Engineer: The target is a DUF2249 domain-containing protein: MTWIRAAAPARPQAGRSFHQETAVSDSTAAPDYTAHPFDARGIARRFRHSAIFGALGALEPGEAMRFVNDHDPLPLLAQLSERFGDRIEILYRQRQQGAIVIDFVVRA

The starting nanobody is: QVQLVESGGGLVQAGGTLKLSCAASGSIDTILWMAWYRQAPGKQRELVASITIDGSIKYADSVKGRFTISKDNAENTLYLRMNSLKPEDTAVYYCKANVLEGGRLHSYWGQGTQVTVSS

How does it sit?

Analyst: With each chain numbered sequentially, binder Leu32 rests against target helix residues Leu74, Leu77 and Ala78. Binder Trp33, Ser50 and Lys58 engage target Glu82, while CDR3 reaches the target strand from Ile90 to Tyr92. All structures and outcomes here are computed, with nothing measured in a lab.

Engineer: What happens with binder isoleucine 31 to glutamate and serine 107 to glycine?

Analyst: Ile31 touches target Trp3; Ser107 has no stable partner. The pair is predicted to be deleterious. No reliable placement emerges, though lost hydrophobic contact or a looser CDR3 could be responsible.

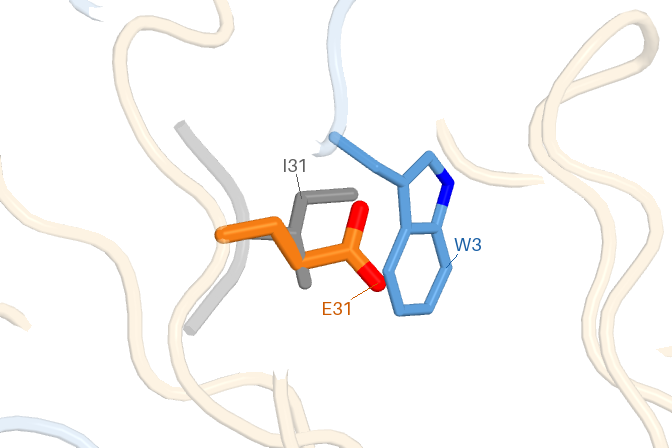
Isoleucine 31 to glutamate near target Trp3, overlaid on the earlier pose, with the old side chain gray, the new orange and target residues blue. The close-ups each come from a single predicted structure, whose polar contacts are dashed; the discussion ignores those that don't recur across predictions.

Engineer: Aspartate 29 to serine, with leucine 105 to tyrosine?

Analyst: Asp29 grazes the target's N-terminus, and Leu105 lies against target Ser81 and Ile90. The modelled interaction gets much weaker, leaving the pose uncertain. Tyrosine may be too bulky, but neither mutation is isolated.

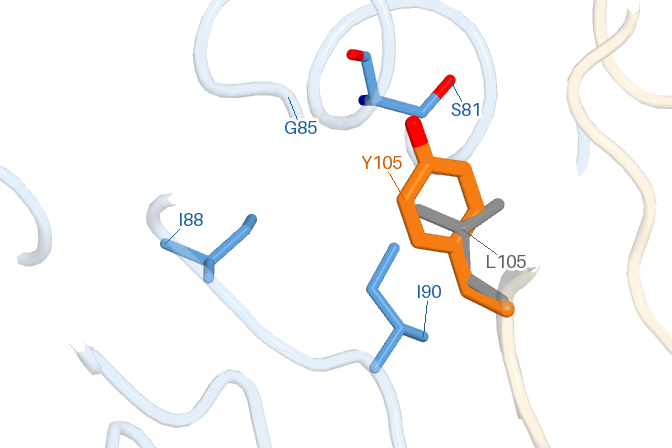
Leucine 105 to tyrosine, overlaid on the earlier pose, near target Ser81 and Ile90.

Engineer: Isoleucine 28 to leucine, with leucine 100 to methionine?

Analyst: Ile28 makes no lasting contact, while Leu100 in CDR3 meets target Tyr92. The calculation disfavors this mutant and cannot place it reliably. Flexible methionine may fit the ring less snugly.

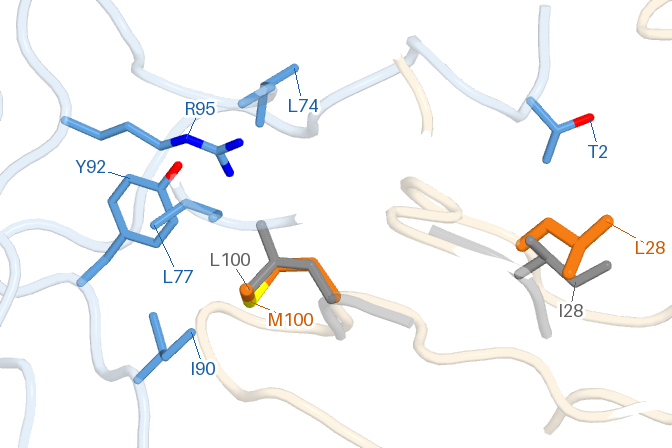
Isoleucine 28 to leucine and leucine 100 to methionine, with target Leu74 and Tyr92.

Engineer: How about lysine 58 to tryptophan and arginine 104 to methionine?

Analyst: Lys58 forms a salt bridge with target Glu82, and Arg104 leans on target Leu91. This is expected to be a far weaker binder. Its pose is unresolved; removing positive charges near acidic target residues may contribute.

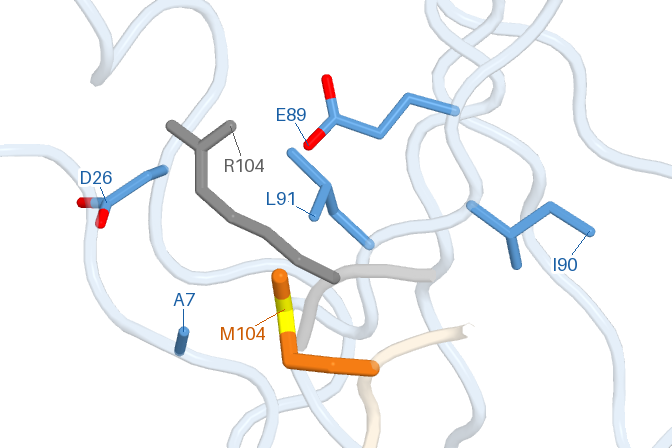
Arginine 104 to methionine, with target Glu89 and Leu91.

Engineer: Threonine 30 to alanine, with methionine 34 to glutamine?

Analyst: In CDR1, Thr30 brushes target Thr2 and Leu74, and Met34 touches target Trp3. The pair is predicted to be neutral, so the starting design remains the current lead. Neither new residue holds a contact. The binder shifts, pairing its Asp29 with target Arg95 but losing packing at target Pro75 and Ala78, perhaps an even trade.

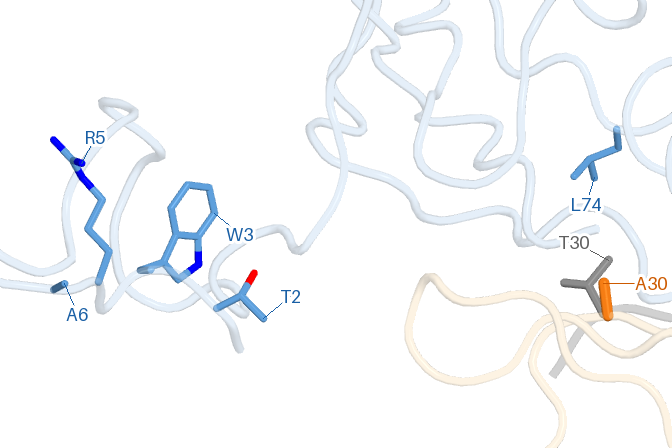
Threonine 30 to alanine, with target Thr2 and Leu74.

Engineer: Glycine 102 to arginine?

Analyst: This CDR3 glycine has no consistent partner, and the modelled interaction stays about the same. Although the pose moves, arginine finds no partner either and is not kept.

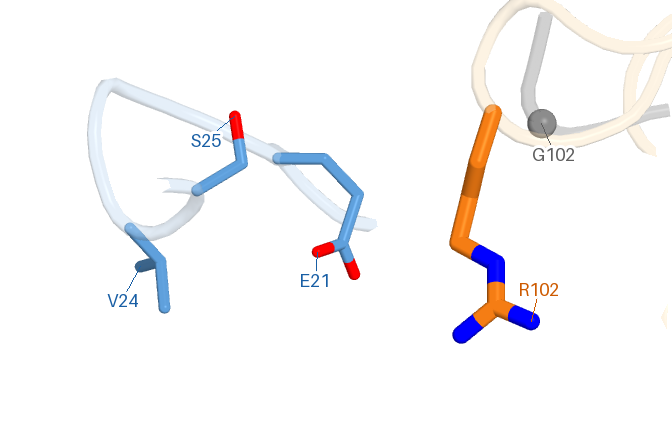
Glycine 102 to arginine, with target Glu21, Val24 and Ser25.

Engineer: Leucine 100 to serine, with arginine 104 to lysine?

Analyst: The originals contact target Tyr92 and Leu91, respectively. The calculation strongly disfavors the mutant, giving no dependable pose. Lysine preserves the charge, so lost hydrophobic bulk at 100 is the likelier cause.

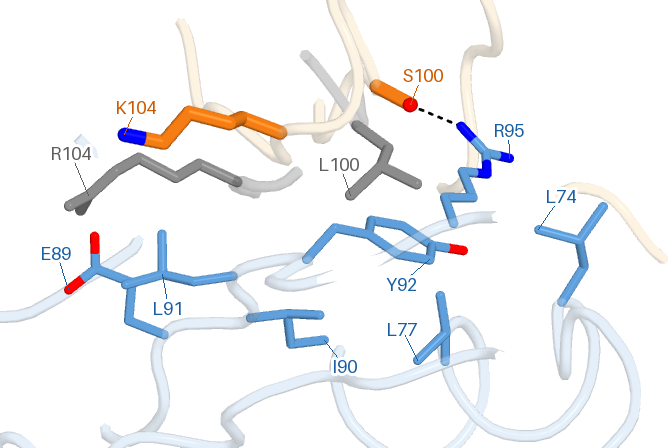
Leucine 100 to serine and arginine 104 to lysine, with target Leu91 and Tyr92.

Engineer: And serine 50 to proline?

Analyst: Ser50 in CDR2 hydrogen-bonds to target Glu82. A weaker binder is expected, with uncertain placement. Proline lacks the hydroxyl and may distort the backbone.

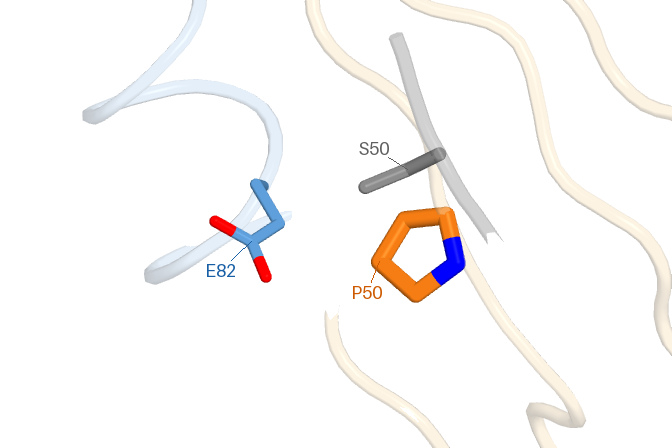
Serine 50 to proline, with target Glu82.

Engineer: Threonine 52 to asparagine, with asparagine 98 to lysine?

Analyst: Thr52 sits against target Ala78, and Asn98 hydrogen-bonds to target Ser81. The pair is predicted to be beneficial and becomes the current lead. Lys98 keeps that bond and also reaches the serine's backbone, while Asn52 only skims the helix. The binder shifts: its Asp29 pairs with target Arg95, its Ile53 meets target Pro75, and its Leu105 leaves target Ser81. Lysine's reach may help, though the credit cannot be divided.

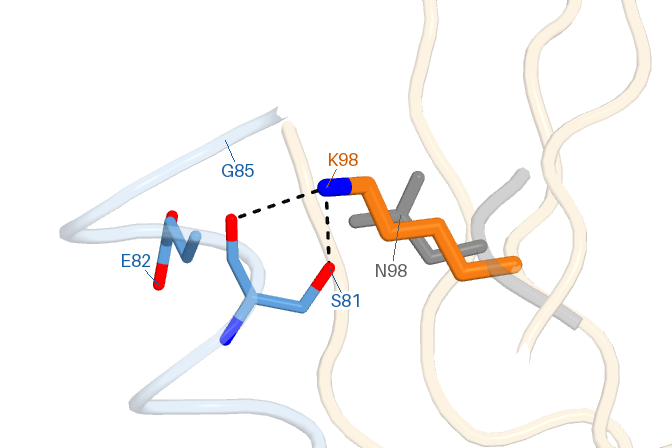
Asparagine 98 to lysine, with target Ser81, Glu82 and Gly85.

Engineer: Serine 56 to isoleucine?

Analyst: Ser56 in CDR2 has no regular target contact. The modelled interaction gets stronger, and the mutation is kept. Ile56 also lacks a partner, but binder Trp33 and Asn52 gain hydrogen bonds to target Glu82. Binder Lys58 loses its salt bridge, and binder Ile53 leaves target Pro75. The benefit may come indirectly from repositioning.

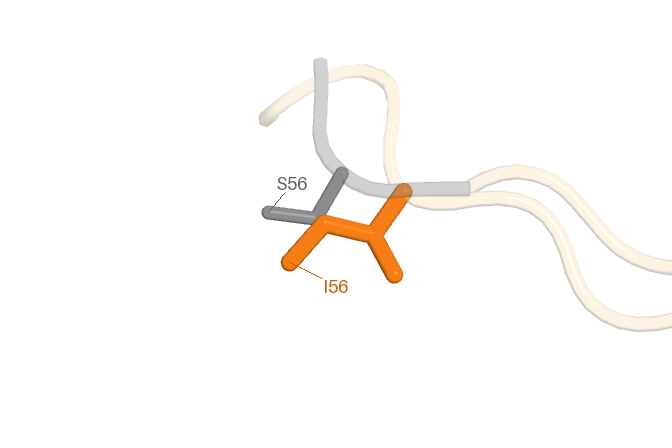
Serine 56 to isoleucine, with no target residue close enough to draw.

Engineer: What about leucine 100 to threonine?

Analyst: Leu100 still rests on target Tyr92. This mutation is predicted to be highly deleterious, with no trustworthy pose. Threonine is probably too small and polar to cover the ring.

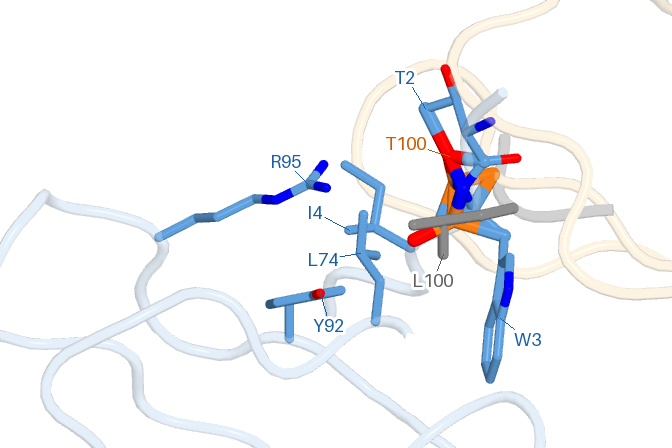
Leucine 100 to threonine, with target Leu74 and Tyr92.

Engineer: Leucine 100 to glycine, with glycine 103 to aspartate?

Analyst: Both contact target Tyr92, Gly103 through a hydrogen bond between backbones. The mutant is expected to bind far more weakly, and its placement is unclear. Losing leucine's side chain could suffice, so aspartate's role is unknown.

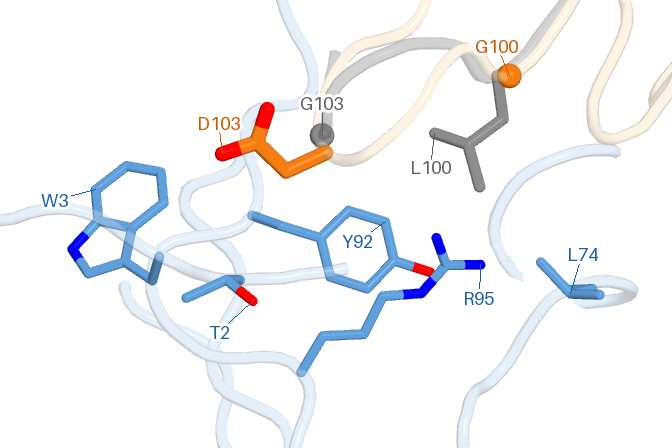
Leucine 100 to glycine and glycine 103 to aspartate, overlaid on the earlier pose, near target Tyr92.

Engineer: Aspartate 54 to serine?

Analyst: Asp54 in CDR2 presses against target Pro75. Serine is favored by the calculation and joins the current lead. It only grazes the proline. As the pose adjusts, binder Asn52 meets target Ala78, and at target Glu82 the binder regains its Lys58 salt bridge but loses its Trp33 hydrogen bond. Removing a charge beside a nonpolar ring may help.

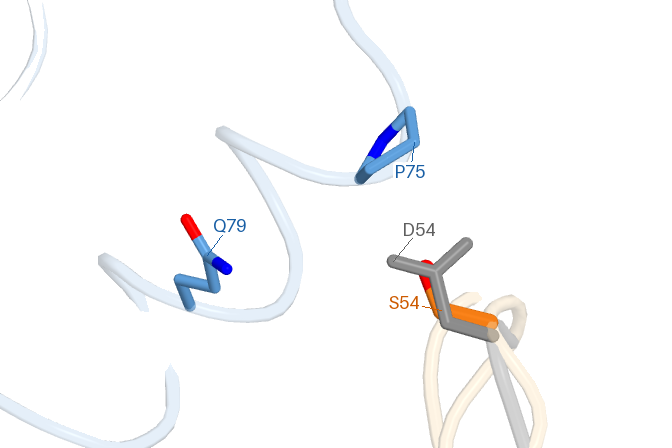
Aspartate 54 to serine, with target Pro75 and Gln79.

Engineer: Leucine 100 to isoleucine, with serine 107 to lysine?

Analyst: Leu100 contacts target Tyr92, while Ser107 remains unengaged. This is expected to be a stronger binder, and both mutations carry forward. Ile100 preserves the packing, and Lys107 forms a salt bridge with target Asp86. That bridge plausibly explains the gain, but neither mutation is tested alone.

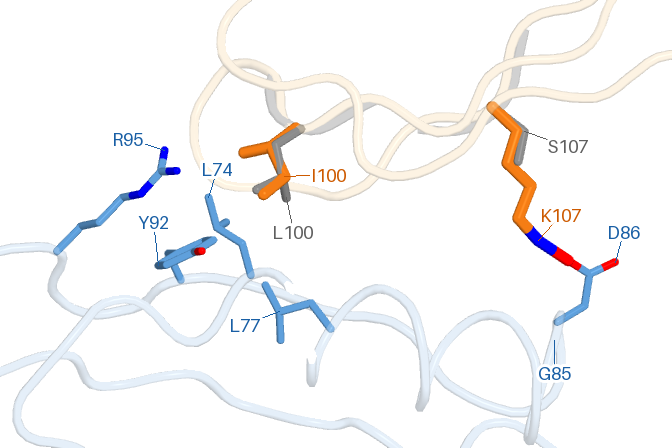
Leucine 100 to isoleucine and serine 107 to lysine, with target Asp86 and Tyr92.

Engineer: Methionine 34 to arginine?

Analyst: In the current lead, Met34 no longer holds a target contact. The predicted effect is neutral, so methionine stays. Arginine makes no stable contact either, which probably explains it.

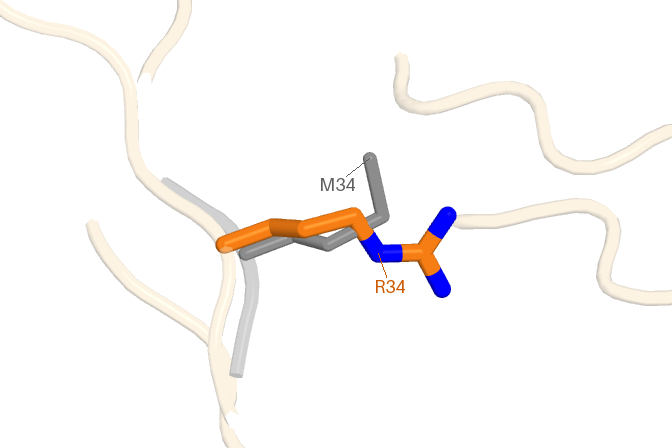
Methionine 34 to arginine, with no target residue near enough to show.

Engineer: Glycine 103 to serine?

Analyst: Gly103 bonds to the backbone of target Tyr92. The calculation shows no real preference, and glycine stays. In a shifted pose, serine keeps the bond, presumably because it needs no particular side chain, and adds packing against that tyrosine without evident benefit.

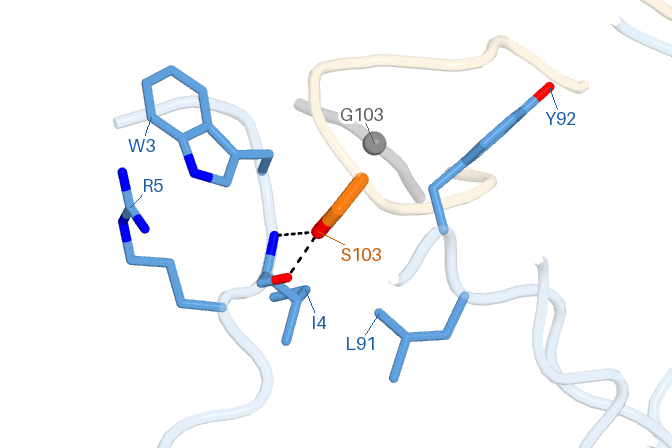
Glycine 103 to serine, with target Leu91 and Tyr92.

Engineer: Which design is best overall?

Analyst: The one carrying Asn52, Ser54, Ile56, Lys98, Ile100 and Lys107, which has a confidently modelled interface and is predicted to bind far more strongly than the start: QVQLVESGGGLVQAGGTLKLSCAASGSIDTILWMAWYRQAPGKQRELVASINISGIIKYADSVKGRFTISKDNAENTLYLRMNSLKPEDTAVYYCKAKVIEGGRLHKYWGQGTQVTVSS

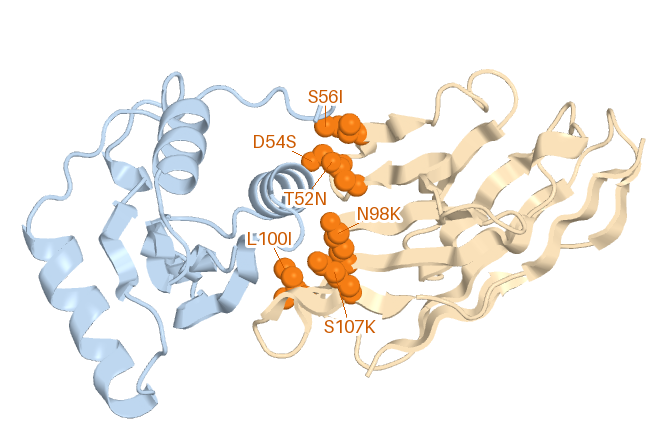
The final complex, with the target pale blue, the binder pale orange and the changed side chains as orange spheres.

Engineer: What does this target want from a binder?

Analyst: The predictions favor nonpolar packing on its helix, with binder Leu32 and Ile53 against target Leu74, plus binder Trp33 against target Glu82 and a hydrogen-bond donor at binder 98 for target Ser81. They favor leucine or isoleucine at binder 100 against target Tyr92, and backbone bonds from binder 103 and 105 to the target strand. Complementary charges surround these: binder Asp29, Arg104 and Lys107 pair with target Arg95, Glu89 and Asp86, respectively. In CDR2, serine is preferred over aspartate at 54, and isoleucine over serine at 56.

The predictions argue against small or polar residues at binder 100 and proline at 50. Tyrosine at 105 and removing the positive charges at 58 and 104 also look risky, though that evidence comes only from paired mutations.